A binder for this site on the Polycomb complex protein BMI-1-A faced a mixed chemical problem. The surface was built largely from loops, with nonpolar side chains lying beside exposed backbone groups, a histidine and an aspartate. Covering the nonpolar parts meant also finding partners for polar groups that would lose their water.

The target sequence was: MSLLKMPLQQLNPHIMCVLCAGYLVDATTIIECLHSFCRSCIVKYLQSSHHCPVCDAEVHKTKPLLHIRPDRPLQDIVNKLVPGLVYDETQSPPGIRRKDRKRRHCSHR

The starting binder, a nanobody, was: QVQLQESGGGLVQAGGSLRLSCAASGHISSIWKIGWFRQAPGKEREFVGAIIWNVGTTSYADSVKDRFTISRDNAKNTVYLEMNNLKPEDTAVYYCAANENPTRRFRRPELIDYWGQGTQVTVSS

Co-folded model of the target and the binder:
């Protein structure tokens, strides 16, 4: 099989979370419109809005968290394309101060 | 705090193409989503499409999907609307629009934080 070469910049809109501007971590997809986000980002966002951040589709009138689902195939693709993502999260030293407040919106950093 | 300036409007034949520009200035680090609305005579402003400023993810109204494309040039702080296969019903004043808060619905004109002055697009048959 020939290597499929594609610039990562062309893939970024498809594998990044718009809410944190980082690569997807625990990719989670809105059932109604199929747009995807980091789980922590979309859960936090849906506390203040019931509409998709990308397309404004209504997620659900009253219980939006029941209308999002983990997207393991997408997360597997992201992990293969961005191999350091999982390493950074699993290798953080214990007792890291909250200096990662700047990354509060981005679950992978 | 944010100023939006459209350009590139004009007269074009049906089936033709046109590219609009929206240059953003001022406190542009606060922009979350930026995009386009249009207003035909006697009608209300309607959503055309938008791009999320820092990530580049786009969304479009159903009526222009597949014909219109939004892109950005980060170095120039400019968003483009490429309009292809234009139809007479695309005739309108096109407005650039921007929001700072991701929880405000961009498709609702009354919830938009910043508007440009508008640029006329006329599609002749």
């Amino acid at each position: 099989m020939s290597l499929l070469k594609m610039p990562l910049q062309q893939l970024n809109p498809h594998i990044m979370c718009v809410l944190c501007a980082g690569y997807l971590v625990d990719a989670t997809t809105i059932i109604e419109c199929l747009h995807s986000f980091c789980r922590s980002c979309i859960v936090k966002y849906l506390q203040s809005s019931h509409h998709c951040p990308v397309c404004d589709a209504e997620v659900h009138k009253t219980k939006p968290l029941l209308h999002i689902r983990p997207d393991r195939p997408l997360q597997d693709i992201v992990n293969k394309l961005v191999p350091g993502l999982v390493y950074d999260e699993t290798q953080s030293p214990p007792g890291i101060r909250r200096k990662d407040r700047k990354r509060r919106h981005c679950s992978h950093r | 705090q944010v100023q939006l300036q459209e350009s590139g409007g004009g007269l074009v034949q049906a089936g033709g193409s046109l590219r609009l520009s929206c240059a953003a200035s001022g406190h542009i680090s606060s922009i979350w989503k930026i995009g386009w609305f249009r207003q035909a005579p006697g009608k209300e402003r309607e959503f055309v499409g938008a791009i999320i400023w820092n990530v580049g993810t786009t969304s479009y109204a159903d009526s222009v999907k597949d014909r219109f494309t939004i892109s950005r040039d980060n170095a120039k702080n400019t968003v483009y609307l490429e309009m292809n296969n234009l139809k007479p019903e695309d005739t309108a004043v096109y407005y650039c629009a921007a929001n700072e808060n991701p929880t405000r619905r961009f498709r609702r004109p009354e919830l938009i934080d910043y508007w440009g002055q508008g640029t006329q697009v006329t599609v002749s048959s």

Residues are numbered sequentially along each chain, not by an antibody scheme. All structures and outcomes came from computation, and none from experiment.

At the start, the binder's CDR2 lay over target Val18, Ala21, Val54 and Cys55, while CDR3 ran from target Tyr45 to Asp56. From CDR1, Lys33 reached the backbone of target Pro53 and Val54. Each mutant of the binder was made from, and compared with, the best design so far, called the incumbent.

## Mutant 1: positions 33 and 105

With valine in place of Lys33 and glycine in place of Arg105, the binder was expected to bind far less tightly. Lys33 had hydrogen-bonded to the target backbone, and Arg105 in CDR3 had lain against target His51 and Asp56. Neither replacement could plausibly do the same work, but no reliable pose emerged to show which loss mattered.

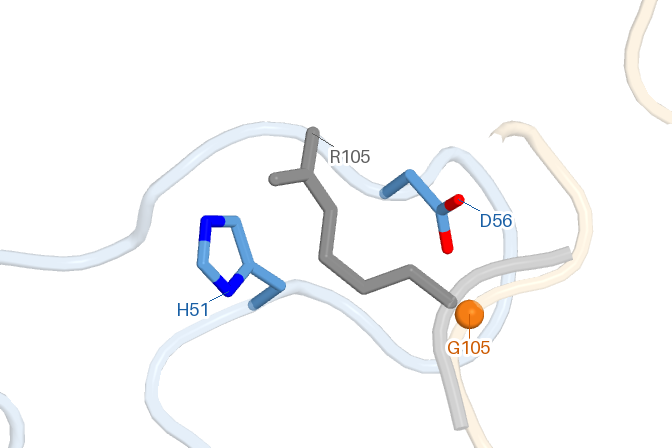
Glycine in place of Arg105, laid onto the starting pose by target His51 and Asp56, with the old side chain gray, the new residue orange and target residues blue. The close-ups each come from a single predicted structure, whose polar contacts are dashed; the text goes by what most predictions agree on, which may be fewer bonds.

## Mutant 2: positions 54 and 107

With arginine in place of Asn54 and valine in place of Arg107, predicted recognition of the target was better. In CDR2, Arg54 reached target Ala21, where asparagine had found no lasting partner. In CDR3, Val107 gave up a hydrogen bond to the backbone of target Cys55 but bonded to Asp56 through its own backbone. Both substitutions were carried forward, their separate contributions unknown.

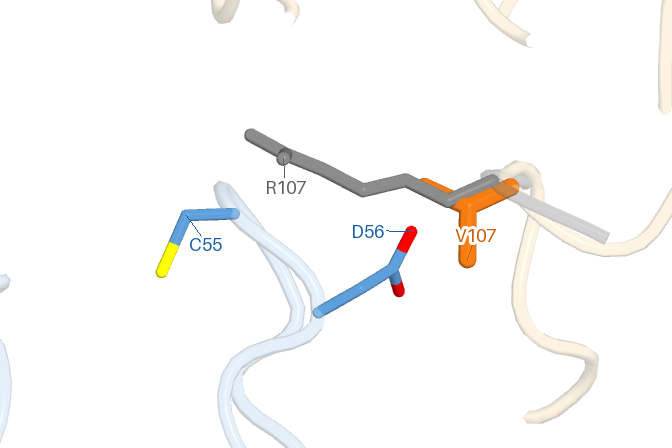
Valine in place of Arg107, near target Cys55 and Asp56.

## Mutant 3: positions 105 and 107

For asparagine in place of Arg105 and arginine in place of Val107, the prediction was, in a word, better. Asn105 stayed against target His51 and Asp56, and its amide added a hydrogen bond to the Asp56 backbone. The restored Arg107 recovered its bond to the backbone of target Cys55. Pairing with both neighboring backbone sites may have helped, and this mutant became the incumbent.

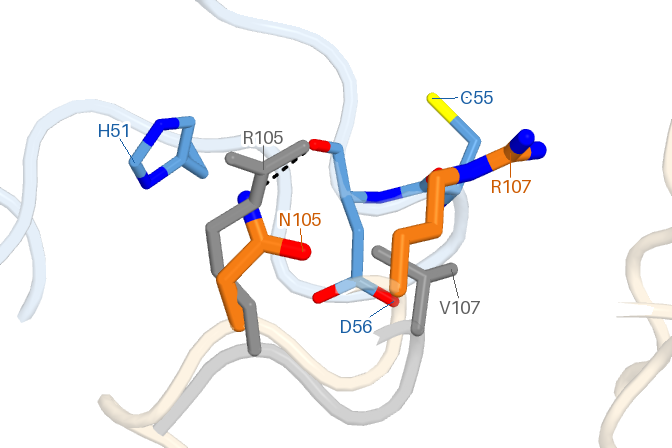
Asparagine in place of Arg105 and arginine in place of Val107, with target His51, Cys55 and Asp56.

## Mutant 4: positions 57 and 105

With phenylalanine in place of Thr57 and lysine in place of Asn105, binding was expected to be much weaker. Thr57 in CDR2 had touched target Val18, and Asn105 had bonded to the backbone of target Asp56. Both replacements were larger, but the mutant could not be placed with confidence, so the cause remained open.

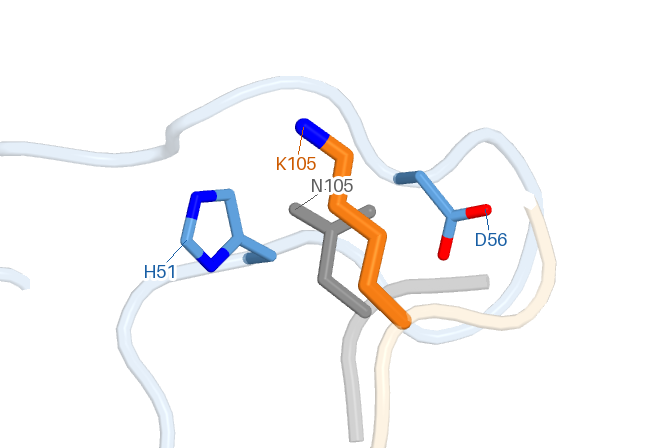
Lysine in place of Asn105, near target His51 and Asp56.

## Mutant 5: position 32

With phenylalanine in place of Trp32, modelled recognition improved. The smaller CDR1 ring kept target Val18 and released Leu19, which binder Pro102 now touched. Binder Val55 gained target Met16 and binder Thr57 bonded to the backbone of target Pro13, although binder Ile52 lost target Val54. Trimming the ring apparently let the other loops settle differently. Phe32 joined the incumbent.

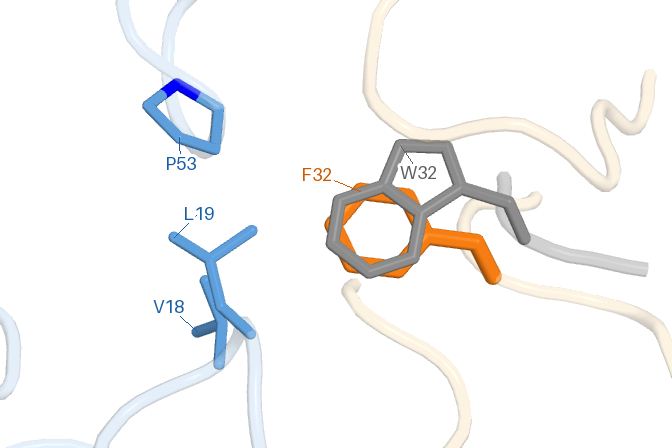
Phenylalanine in place of Trp32, with target Val18, Leu19 and Pro53.

## Mutant 6: positions 32 and 105

Histidine in place of Phe32, together with tryptophan in place of Asn105, was predicted to be far worse. No dependable pose was found. A polar ring might have suited target Val18 poorly, or the indole might have crowded target His51 and Asp56, but neither idea could be checked against contacts.

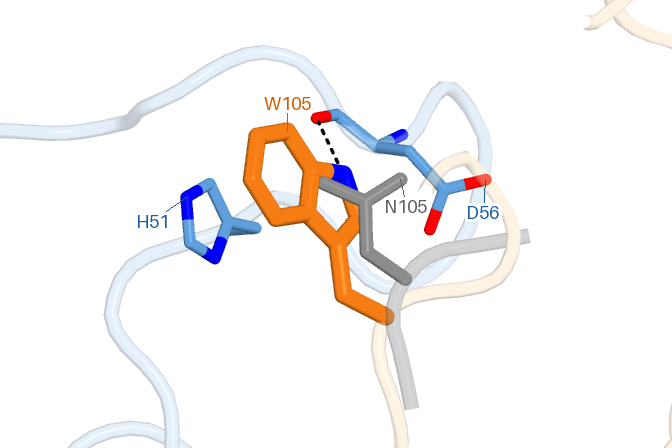
Tryptophan in place of Asn105, near target His51 and Asp56.

## Mutant 7: position 103

With serine in place of Thr103, the binder was expected to bind about as tightly. Losing the methyl group cost this CDR3 residue its packing against target Tyr45 and Ser49, while its backbone still bonded to target His51. That packing seemed to contribute little. The incumbent kept its threonine.

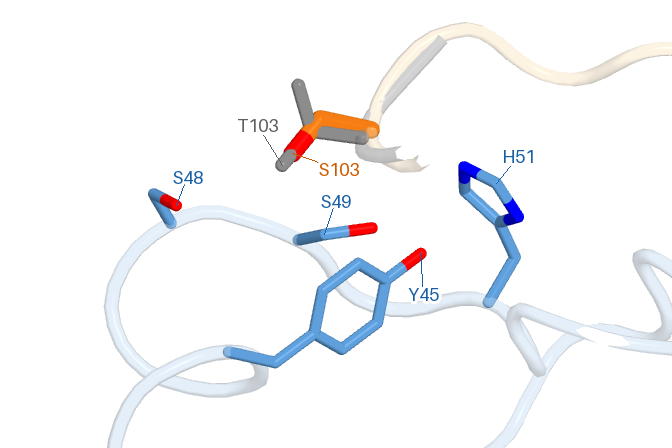
Serine in place of Thr103, with target Tyr45, Ser48, Ser49 and His51.

## Mutant 8: positions 55 and 59

With isoleucine in place of Val55 and leucine in place of Ser59, computed recognition was poorer. Ile55 covered the same target residues as valine: Met16, Val18 and Ala21. Leu59, lacking a hydroxyl, lost serine's hydrogen bond and packing with target Val54 and touched only Cys55. Binder Thr57 also lost its bond to target Pro13. The missing polar contacts offered a likely explanation, though neither substitution was tested alone.

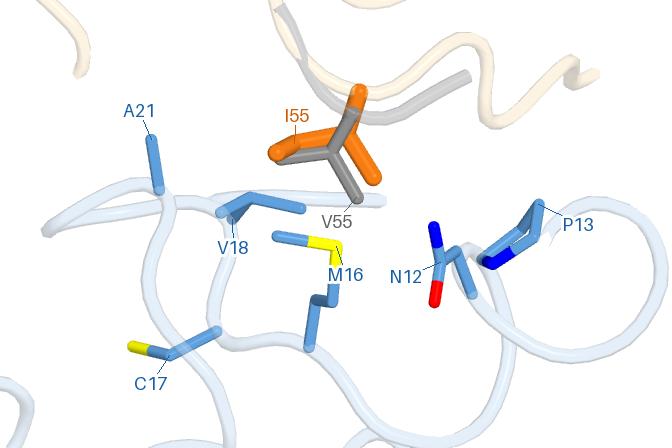
Isoleucine in place of Val55, with target Met16, Val18 and Ala21 among the residues drawn.

## Mutant 9: position 105

The predicted verdict on tyrosine in place of Asn105 was much worse. The ring touched target His51 but lost both packing and hydrogen bonding with Asp56. Binder Pro102 also stopped packing against target Tyr45, and a new bond from the binder's Arg107 backbone to target Asp56 did not compensate. This single substitution suggested that a broad, rigid ring fitted badly where flexible arginine had been accommodated.

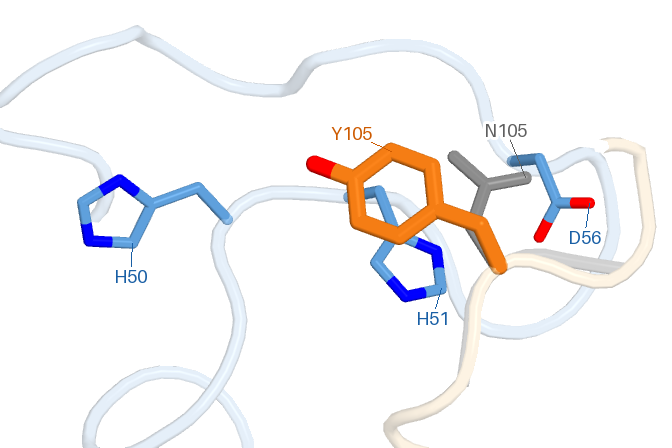
Tyrosine in place of Asn105, with target His50, His51 and Asp56.

## Mutant 10: positions 57 and 102

With phenylalanine in place of Thr57 and tryptophan in place of Pro102, far looser binding was expected. Phe57 touched target Pro13, His35 and Val54 but could not bond to the Pro13 backbone. Trp102 kept target Leu19 and reached Arg109, yet lost all of proline's contact with Tyr45. Binder Phe32 and Val55 lost target Val18 and Met16, respectively, so the added bulk may have displaced the loops.

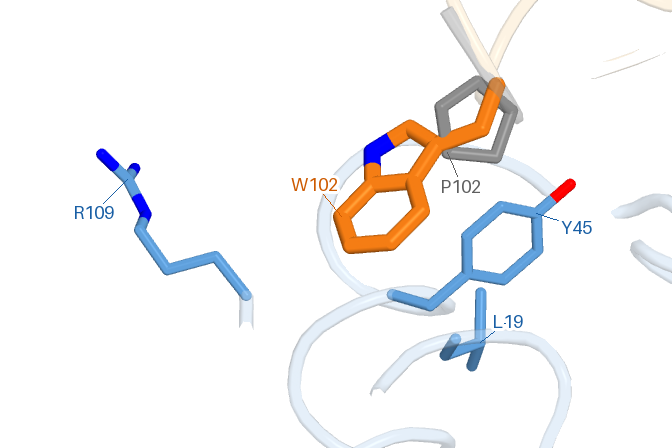
Tryptophan in place of Pro102, with target Leu19, Tyr45 and Arg109.

## Mutant 11: positions 59 and 103

With leucine in place of Ser59 and glutamine in place of Thr103, predicted recognition declined. Gln103 preserved threonine's contacts and added a hydrogen bond to target Ser48, although binder Pro102 no longer packed against target Tyr45. Leu59 again lost target Val54. Its presence in two poorer mutants suggested, without proving, that this spot called for serine's small hydroxyl side chain.

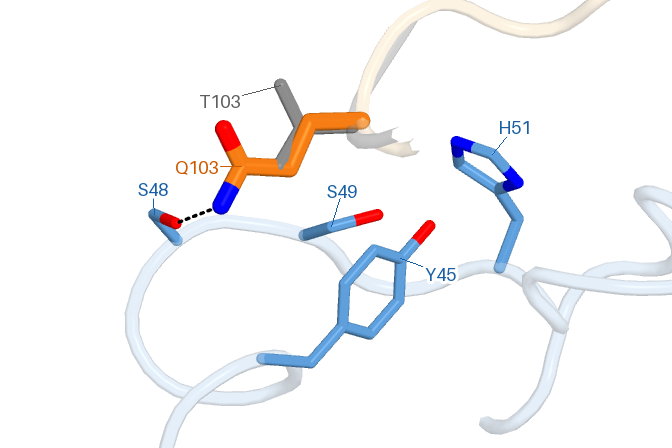
Glutamine in place of Thr103, with target Tyr45, Ser48, Ser49 and His51.

## Mutant 12: position 32

In a word, the computed effect of tyrosine in place of Phe32 was neutral. The ring stayed on target Val18, and its hydroxyl bonded to the backbone of target Pro53. Elsewhere, binder Pro102 lost its packing against target Tyr45 and binder Asn105 its bond to target Asp56, perhaps offsetting the gain. Phe32 remained.

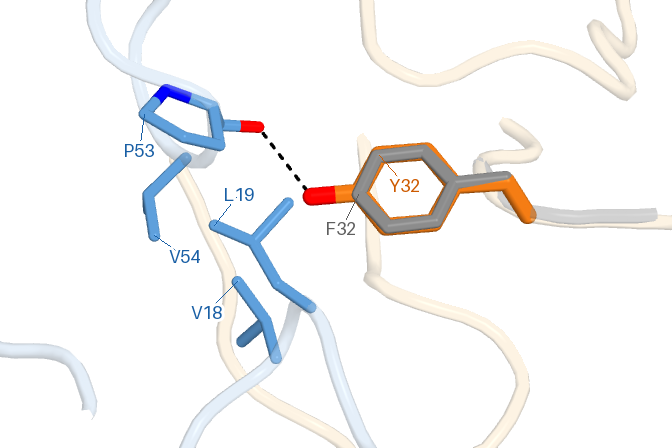
Tyrosine in place of Phe32, with target Val18, Leu19, Pro53 and Val54.

## Mutant 13: positions 57 and 107

With asparagine in place of Thr57 and glutamine in place of Arg107, roughly equal binding was expected. The two amides preserved the bonds to the backbones of target Pro13 and Cys55, respectively, and Asn57 shifted its packing from target Val54 to Pro13 and Val18. Binder Asn105 lost its hydrogen bond. A donor at position 107 seemed sufficient without a positive charge, and the incumbent stood.

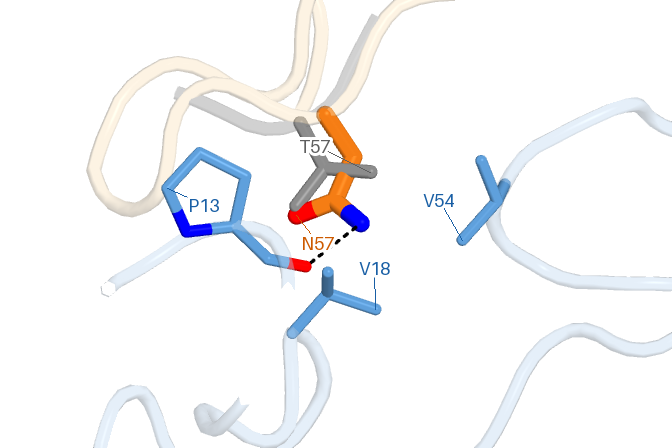
Asparagine in place of Thr57, with target Pro13, Val18 and Val54.

## Mutant 14: positions 33 and 105

With arginine in place of Lys33 and threonine in place of Asn105, modelled recognition was far poorer. In the incumbent, Lys33 bonded to the backbones of target Pro53 and Val54 and formed a salt bridge with Asp56. Arg33 kept only Pro53, while Thr105 bonded to target Asp56 but lost asparagine's packing. Lysine's compact ammonium group may have fitted where a flat guanidinium could not, though threonine could have shared the blame.

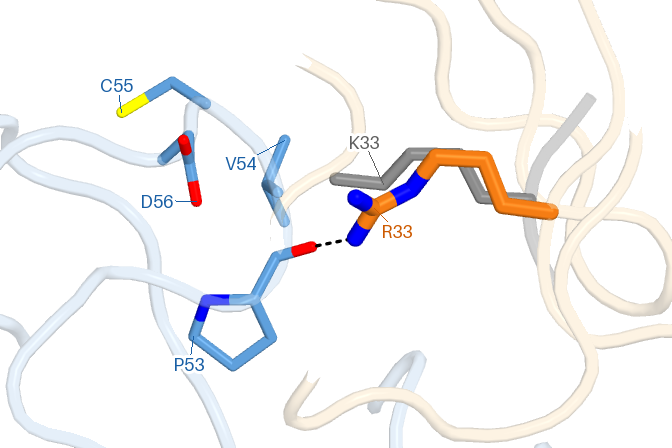
Arginine in place of Lys33, with target Pro53, Val54, Cys55 and Asp56.

## Mutant 15: positions 54 and 105

Asparagine in place of Arg54, with valine in place of Asn105, was predicted to be about neutral. Asn54 let go of target Ala21. Val105 packed against target His51 and Asp56 without a hydrogen bond, while the binder's Arg107 backbone gained one to that aspartate. Neither the Ala21 contact nor asparagine's bond appeared essential. The incumbent was retained.

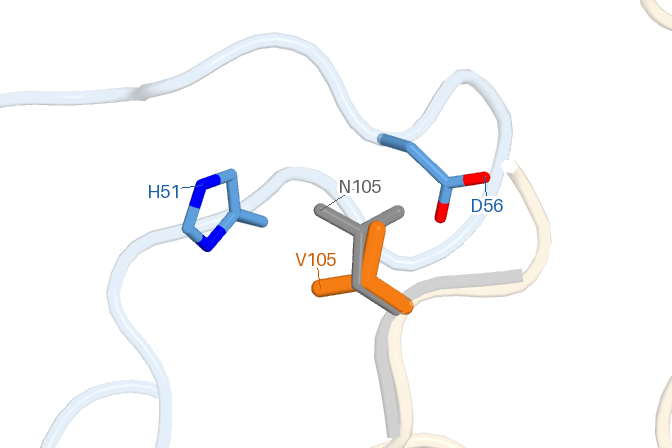
Valine in place of Asn105, near target His51 and Asp56.

## Mutant 16: positions 54 and 107

With leucine in place of Arg54 and glutamine in place of Arg107, the binder was expected to hold about as tightly. Leu54 still touched target Ala21, and Gln107 reproduced arginine's contacts with target Cys55 and Asp56. Binder Pro102 lost its Tyr45 packing on the target, and binder Asn105 its hydrogen bond. Both positive charges seemed dispensable, but the incumbent was not displaced.

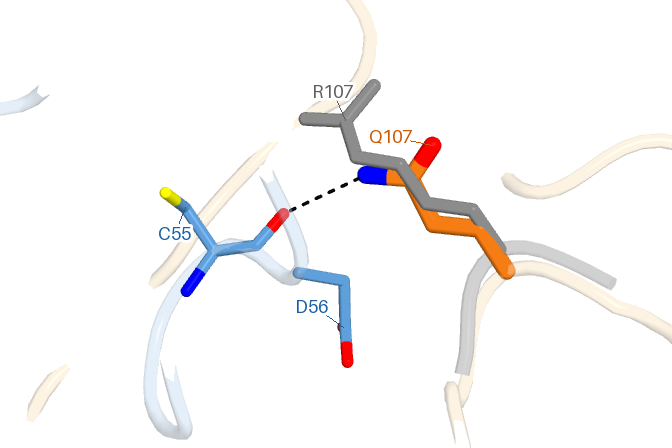
Glutamine in place of Arg107, near target Cys55 and Asp56.

## What the site asked of a binder

The best design was mutant 5, carrying Phe32, Arg54 and Asn105. It had a confidently modelled interface and was predicted to bind far better than the starting nanobody.

Its sequence was: QVQLQESGGGLVQAGGSLRLSCAASGHISSIFKIGWFRQAPGKEREFVGAIIWRVGTTSYADSVKDRFTISRDNAKNTVYLEMNNLKPEDTAVYYCAANENPTRNFRRPELIDYWGQGTQVTVSS

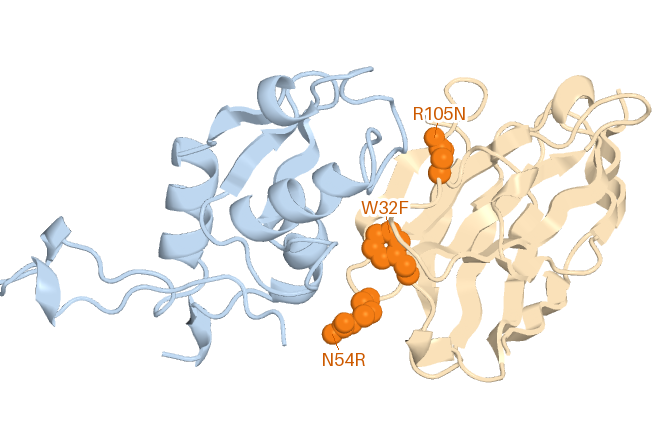
The whole final complex, with the target pale blue, the binder pale orange and side chains that differ from the start as orange spheres.

The predictions favored a binder that paired with the exposed backbone from target Pro53 to Asp56, using lysine at position 33, serine at 59 and a donor such as arginine or glutamine at 107. Against the nonpolar patch around target Val18, they favored phenylalanine or tyrosine over tryptophan at binder position 32, supported by Ile52 and Val55. Small polar threonine or asparagine suited binder position 57, proline at 102 spanned target Leu19 and Tyr45, and asparagine or valine at 105 sat well against target His51 and Asp56. Binder positions 54 and 103 appeared more forgiving.

The clearest thing to avoid was tyrosine at binder position 105. Replacing Lys33, putting leucine at 59 and adding large rings at 57 or 102 were also disfavored, although only ever tested alongside other substitutions. Overall, the predictions favored well-placed hydrogen-bond donors and moderately sized side chains over added bulk.